User: The target is a DUF1694 domain-containing protein from Eubacteriales.

Target sequence: MSKSELEKALERGIYGAPELRREEIKKNLGCFRERVLKALTKKQILEPGTYKEILDAILDPRAKRLVITNDVQLSFAMDYINLAHKNKVEFTLVDGHDYSGDIGLVVVSDTAVDIENIFVTQGSS

Starting nanobody, numbered sequentially like the target: DVQLVESGGGLVQPGGSLRLSCAASESIFSGNAMAWYRQGPGEQRELVAVIDTRGSTGYADSVKGRFTISRDNAKNMVYLLMSNLRPEDTAVYYCNRLSGDPWGQGTQVTVSS

Here is the predicted structure of the unmutated complex.
Amino acid sequence: MSKSELEKALERGIYGAPELRREEIKKNLGCFRERVLKALTKKQILEPGTYKEILDAILDPRAKRLVITNDVQLSFAMDYINLAHKNKVEFTLVDGHDYSGDIGLVVVSDTAVDIENIFVTQGSS
Amino acid sequence: DVQLVESGGGLVQPGGSLRLSCAASESIFSGNAMAWYRQGPGEQRELVAVIDTRGSTGYADSVKGRFTISRDNAKNMVYLLMSNLRPEDTAVYYCNRLSGDPWGQGTQVTVSS
């Protein structure tokens, strides 16, 4: 069986370009994008109160980790962290210098969930 | 190998005060945000207060204005000053880093008239 254009396409599709994969991971606080249940930007974390969408994501049975950048003070995320602790969702603080983009918080699964829209819109609550 | 030792709990009347102390190993304390948790009878352990390495603090709504967390980085110590205590503050209090295992034995706080 010769190495076909189909095999080459599958390899590209399965693994993706390494540079694009690394950029996507850096934008998602070191997490695979397909495992992200929900995300907040750094700006959204600083807003008063909590986003219900994040609270609901932490309660999702698929949720395994809550990852937050140290670019924001933890005081702004207290309600999220406490709920994660109560639901045995592991909290991880990551160094913002190692990552890029506007995301400051993600709730992630240990398997692909393939959620199309991971962001919270400003007008939804 | 003992990594976390909480102390300072006791029996106190409502409205009273207590100061909890936590001695943490360097591996748990150094470079980490530290927190106090509590666990009441039949309840899950819940986050009460957090302090990061630079001294910025956060509190659960149920304790804001009554509790103060502090840390001494030179001694690897964390403290919780509890004021105006209420019966619902009755719990075993634990200190740890925010995403921690292992846990210490905790220190019992009982608020009763």
């Amino acid at each position: 069986m010769s190495k076909s254009e189909l095999e080459k396409a599958l390899e590209r599709g399965i693994y993706g370009a390494p540079e694009l994969r690394r950029e996507e991971i850096k934008k998602n606080l070191g997490c695979f994008r397909e495992r992200v249940l929900k995300a907040l930007t750094k700006k959204q974390i600083l807003e008063p109160g909590t986003y219900k969408e994040i609270l609901d994501a932490i309660l999702d049975p698929r949720a395994k980790r809550l990852v937050i950048t140290n670019d924001v003070q933890l005081s702004f995320a207290m309600d999220y962290i406490n709920l994660a602790h109560k639901n045995k969702v592991e909290f991880t603080l990551v160094d913002g210098h190692d990552y890029s983009g506007d995301i400051g918080l993600v709730v992630v699964s240990d398997t692909a969930v393939d959620i199309e829209n991971i962001f919270v819109t400003q007008g939804s609550s | 190998d003992v990594q976390l030792v909480e102390s300072g709990g006791g029996l106190v009347q409502p409205g009273g005060s207590l100061r909890l102390s936590c001695a943490a190993s360097e591996s748990i304390f150094s470079g980490n945000a530290m927190a106090w948790y509590r666990q009441g009878p039949g309840e899950q352990r819940e986050l009460v207060a957090v302090i990061d390495t630079r001294g910025s603090t956060g509190y659960a709504d149920s304790v804001k204005g009554r509790f103060t967390i502090s840390r001494d980085n030179a001694k690897n110590m964390v403290y919780l000053l509890m004021s105006n205590l209420r019966p619902e503050d009755t719990a075993v209090y634990y200190c740890n880093r925010l995403s921690g295992d292992p846990w210490g034995q905790g220190t019992q706080v009982t608020v009763s008239s």

All structures and binding outcomes here are computed predictions, not measurements.

The first step is T53K/L98F/G100S. In the binder's CDR3, L98 packs against target F91, while T53 and G100 have no steady contact. What happens?

Advisor: Together these edits are predicted to impair binding, and the model cannot place the variant with confidence. Phenylalanine may crowd target F91, but no edit is tested alone. The starting design remains the incumbent.

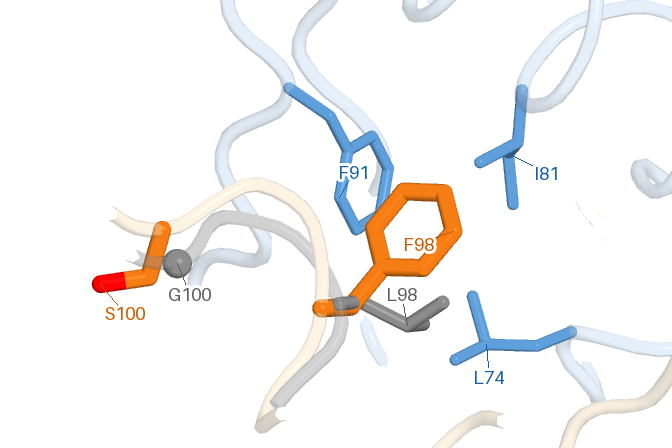
L98F and G100S overlaid on the earlier pose near target L74, I81 and F91, with old side chains gray, new ones orange and target residues blue. In every panel, a dashed line is a polar contact in that particular model; the text counts only contacts that most of the models share.

User: What about S99W? This CDR3 serine hydrogen-bonds to the backbone of target F91.

Advisor: It is predicted to impair binding severely, leaving no reliable pose. Tryptophan removes the hydroxyl and probably needs more room than the target's strand allows.

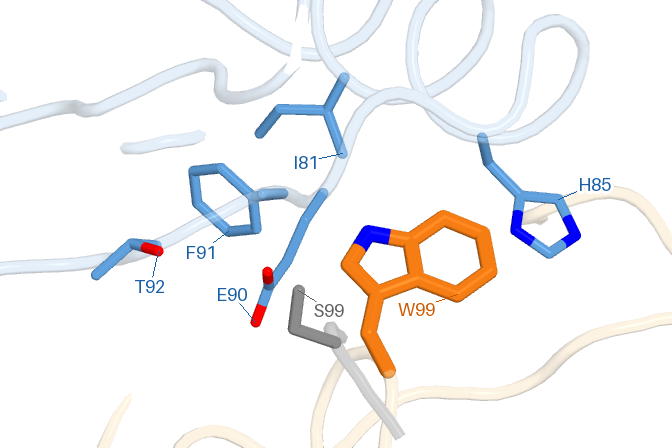
S99W beside target H85, E90 and F91.

User: Next is G58L in CDR2, where the glycine grazes target S75 and M78.

Advisor: Binding is predicted to be greatly impaired, and the docking becomes uncertain. The target's helix likely passes too close to admit a leucine.

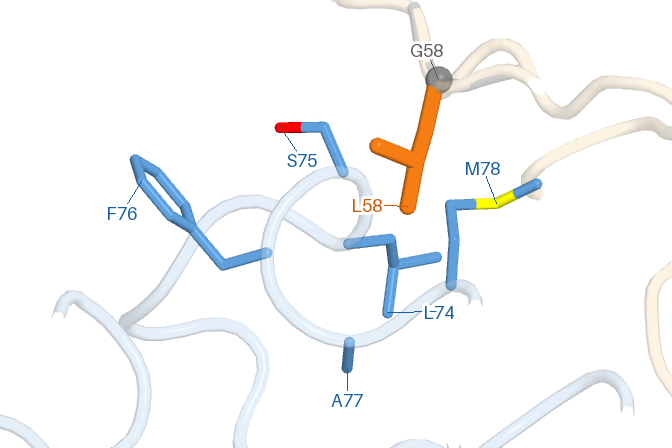
G58L overlaid on the earlier pose, near target L74, S75 and M78.

User: How does S99H do, replacing the serine bonded to target F91's backbone?

Advisor: Histidine is predicted to impair binding, though less than tryptophan, and no dependable pose emerges. It can donate a hydrogen bond, but its ring probably cannot match serine's short reach.

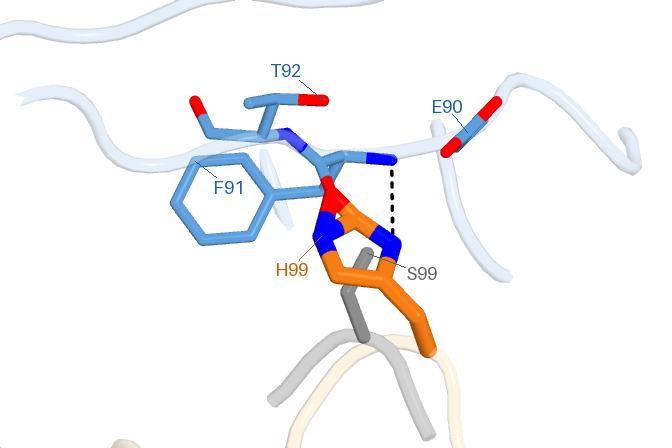
S99H beside target E90, F91 and T92.

User: And L98G, removing the side chain that rests on target F91?

Advisor: This is predicted to improve binding and becomes the incumbent. G98 only brushes F91, but binder V50 now packs on that ring and binder A33 on target L93. Binder Q44 and E46 lose their hydrogen bond and salt bridge to target K86. Removing the leucine seems to let the hydrophobic surfaces settle closer, outweighing those losses.

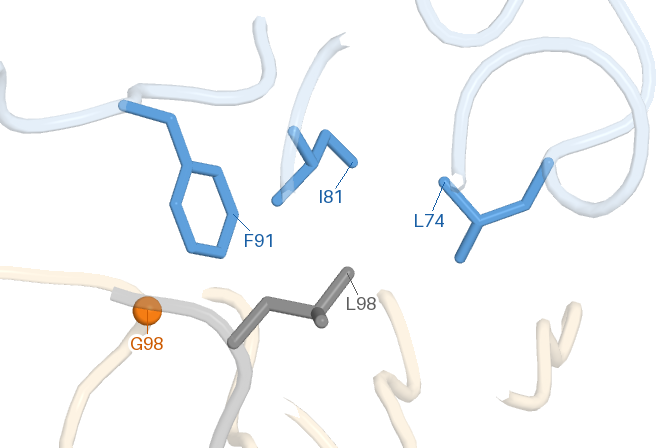
L98G with target L74, I81 and F91.

User: Now V50N/Y59V/G100N. In CDR2, V50 packs against target L74, M78 and F91, and Y59 skims M78. G100 just reaches target E90.

Advisor: The trio is predicted to impair binding sharply, with no trustworthy placement. A polar asparagine at 50 in that hydrophobic patch is a plausible cause, though the other edits may contribute.

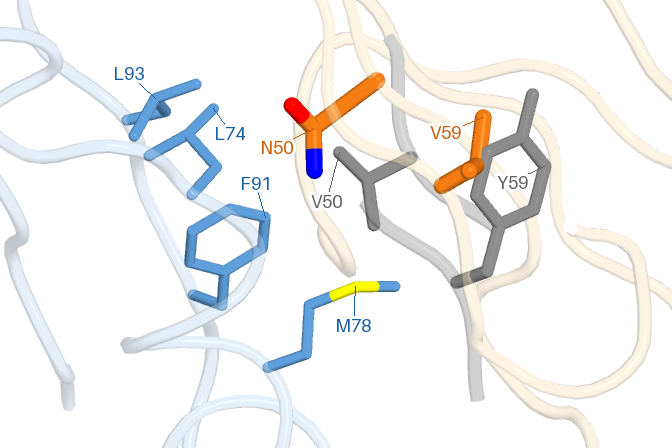
V50N and Y59V near target L74, M78 and F91.

User: What of G58P/Y59R/S99N? G58 lightly touches target L74, S75 and M78, and Y59 grazes M78. S99 packs against target E90 and F91 and bonds to F91's backbone.

Advisor: These are predicted to impair binding heavily, and the pose is unresolved. Proline could distort the binder's strand, and asparagine could fit poorly at 99, but the effects cannot be separated.

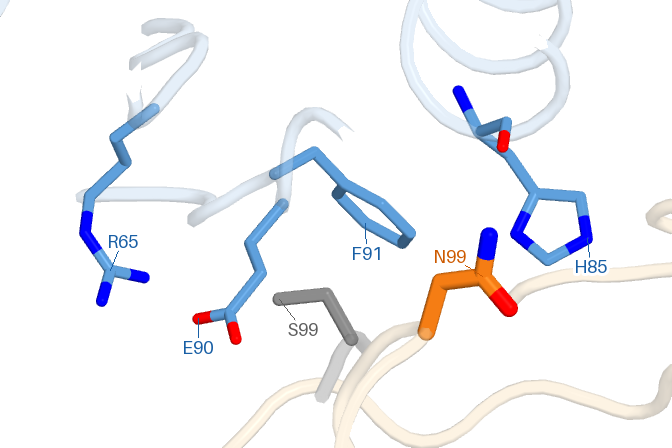
S99N overlaid on the earlier pose, near target H85, E90 and F91.

User: Then R54E, in CDR2. The arginine hydrogen-bonds to the backbone of target N70.

Advisor: Reversing the charge is predicted to impair binding drastically, and no convincing complex forms. Glutamate cannot donate that hydrogen bond, and nearby target D95 probably repels it.

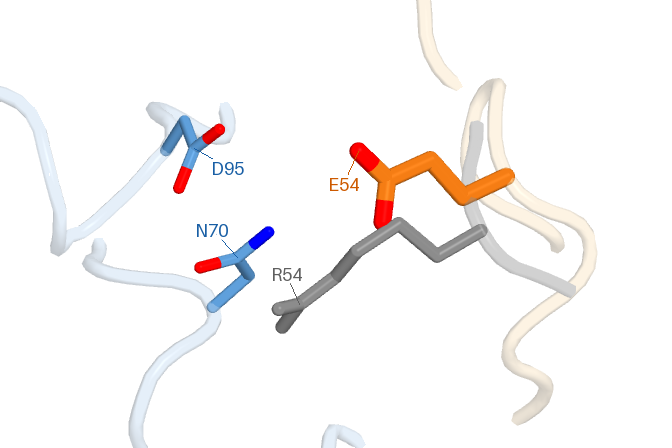
R54E with target N70 and D95.

User: What does G100K do? The glycine makes only glancing contact with target E90.

Advisor: It is predicted to improve binding, so it joins L98G in the incumbent. K100 packs against E90, and their opposite charges may help, although no salt bridge appears. Binder G98 gains a backbone-to-backbone hydrogen bond with target F91, binder S99 now bonds to target H85, and framework L47 packs against target N82. CDR3 seems better aligned with the target's strand.

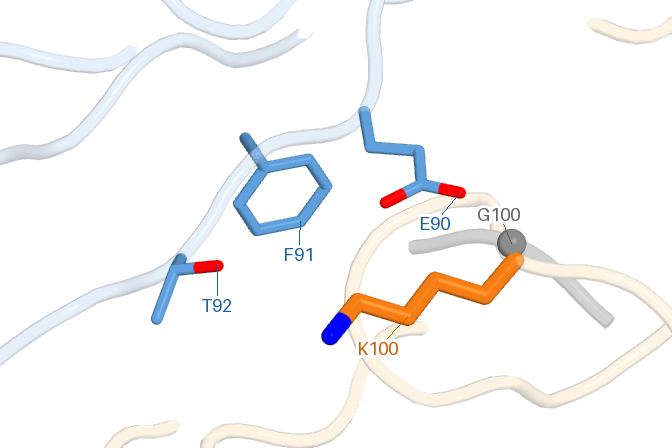
G100K beside target E90, F91 and T92.

User: Next comes A33G/Y59D/S99D. A33, in CDR1, packs against target L93, and Y59 skims target M78. S99 bonds to target H85 and leans on F91.

Advisor: The combination is predicted to impair binding. G33 hardly reaches L93, though binder D52 now packs there, and D59 still grazes M78. D99 keeps the H85 bond and packs against H85 and F91. The lost methyl at 33 or the added negative charge near target E90 could be responsible.

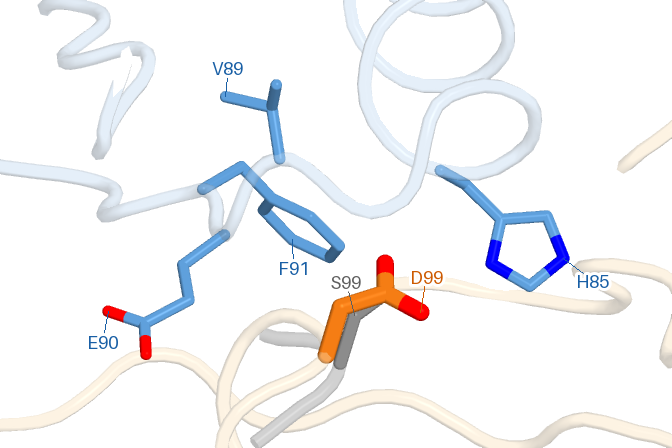
S99D among target H85, E90 and F91.

User: And V50K/Y59F/S99L? V50 rests on target L74 and M78, Y59 brushes M78, and S99 bonds to target H85 and touches F91.

Advisor: Binding is predicted to be badly impaired, with no credible pose. Lysine would bring a charge into the hydrophobic patch, and leucine cannot hydrogen-bond to H85 through its side chain. Either might explain the result.

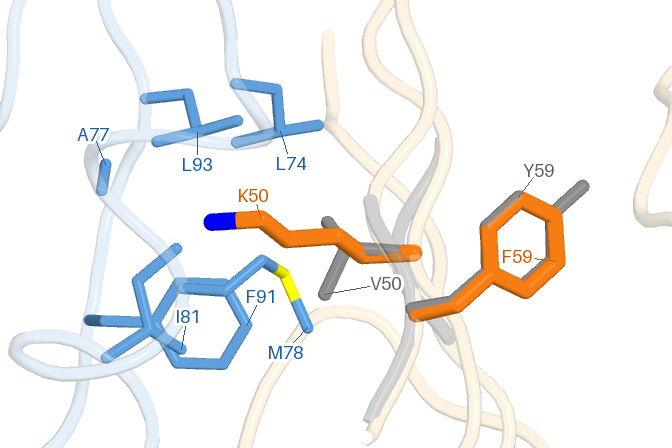
V50K and Y59F overlaid on the earlier pose, near target L74, M78 and F91.

User: How about R54P? The arginine now packs against target N70, forms a salt bridge with D95 and hydrogen-bonds to H97.

Advisor: Proline is predicted to impair binding greatly, and the model finds no firm placement. It cannot supply the arginine's polar contacts and may bend CDR2. Like glutamate, it lacks the positive charge that target D95 appears to favor.

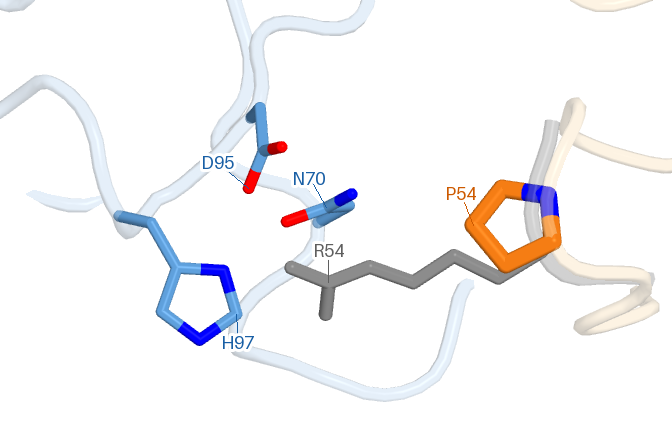
R54P with target N70, D95 and H97.

User: Now S30R/R54K/S56D. S30, in CDR1, has no steady contact. R54 engages target N70, D95 and H97, and S56, in CDR2, grazes target L74.

Advisor: These are predicted to improve binding, and all three enter the incumbent. K54 keeps the N70 packing and D95 salt bridge but loses the H97 bond. D56 gains a hydrogen bond to L74's backbone, while R30 makes no lasting contact. The new bond may explain the gain, but no edit can be credited alone.

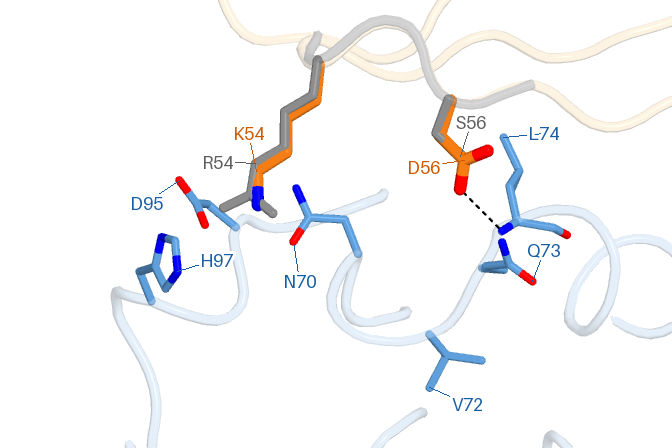
R54K and S56D near target N70, L74, D95 and H97.

User: What about T57W? This CDR2 threonine only brushes target L74 and S75.

Advisor: The edit is predicted to impair binding. Tryptophan touches the same residues just as lightly, and binder S99 loses its packing against target F91. The bulk may shift the binder without adding useful contact.

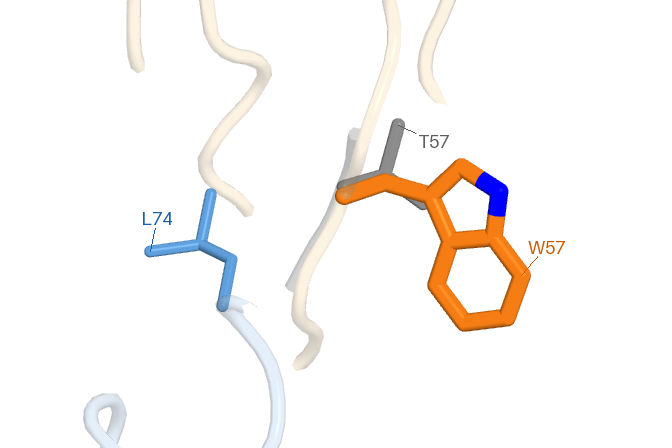
T57W beside target L74.

User: And D52W, also in CDR2? The aspartate lies in light contact with target N70, L74 and L93.

Advisor: It is predicted to impair binding severely, leaving the pose in doubt. Light contact need not mean spare room, and the space between these residues is probably too small for tryptophan.

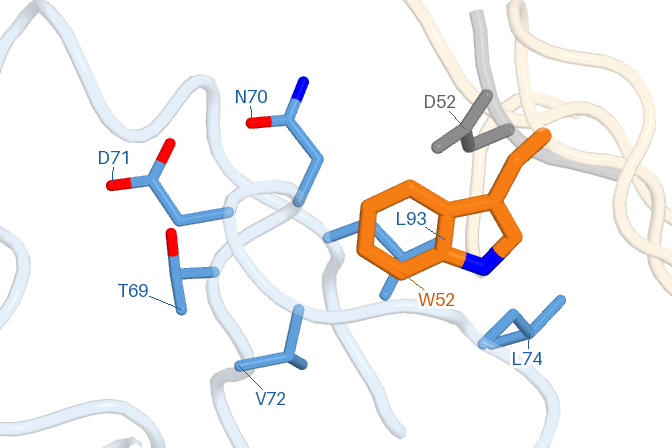
D52W among target N70, L74 and L93.

User: What happens with G98D? The glycine's backbone hydrogen-bonds to that of target F91.

Advisor: Aspartate is predicted to impair binding. It packs against F91 but gives up the backbone bond, while binder L47 loses its packing on target N82 and binder V50 on F91. A side chain here seems to hold the chains apart.

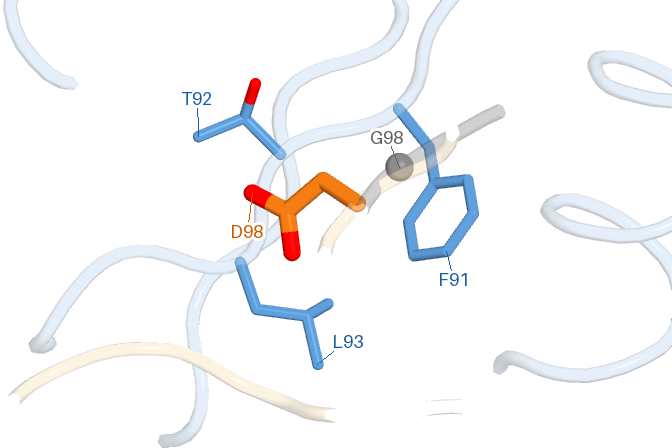
G98D beside target F91, T92 and L93.

User: And G98I, replacing that same glycine bonded to target F91?

Advisor: Isoleucine is predicted to impair binding far more. It packs against target I81 and F91, and binder D52 picks up L93, but the backbone bond disappears and binder V50 and S99 stop packing on F91. As with leucine, hydrophobic contact here apparently comes at the expense of a close fit.

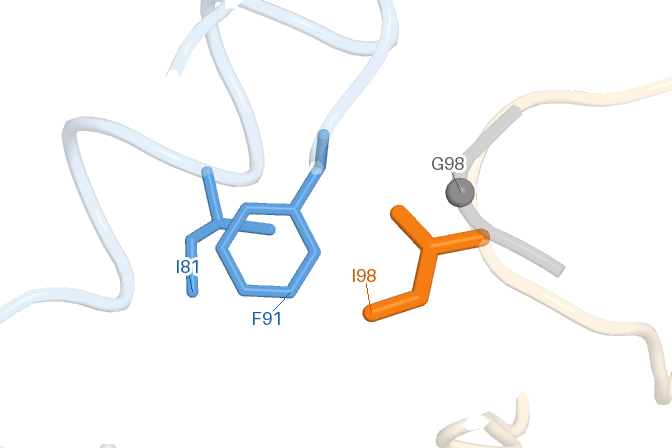
G98I with target I81 and F91.

User: Which design comes out best, and what does this target want?

Advisor: The best is the incumbent carrying S30R/R54K/S56D/L98G/G100K, predicted to bind far better than the start, with a confidently modelled interface.

Final sequence: DVQLVESGGGLVQPGGSLRLSCAASESIFRGNAMAWYRQGPGEQRELVAVIDTKGDTGYADSVKGRFTISRDNAKNMVYLLMSNLRPEDTAVYYCNRGSKDPWGQGTQVTVSS

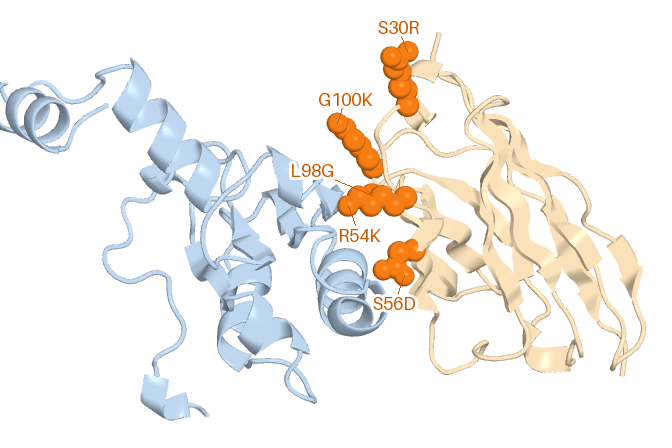
The final complex, with the target pale blue, the binder pale orange and side chains changed from the start as orange spheres.

The predictions favor a CDR3 lying close along the target's strand. That means glycine at binder 98 for backbone pairing with target F91, a small serine at 99 bonding to target H85, and lysine at 100 against target E90.

They also favor hydrophobic cover, with binder V50 on target L74, M78 and F91, and binder A33 on target L93. In the framework, which stays unedited, L47 rests on target M78, I81 and N82, while Y37 and the R45 backbone hold target H85. At the edge, binder 54 suits a positive side chain facing target D95, and aspartate at 56 can bond to target L74's backbone, although it is tested only in combination.

The predictions argue against bulk at binder 52, 57, 58 and 99, side chains at 98, and glutamate or proline at 54. Polar or charged residues at 50 also look unfavorable, though that evidence comes only from combined edits.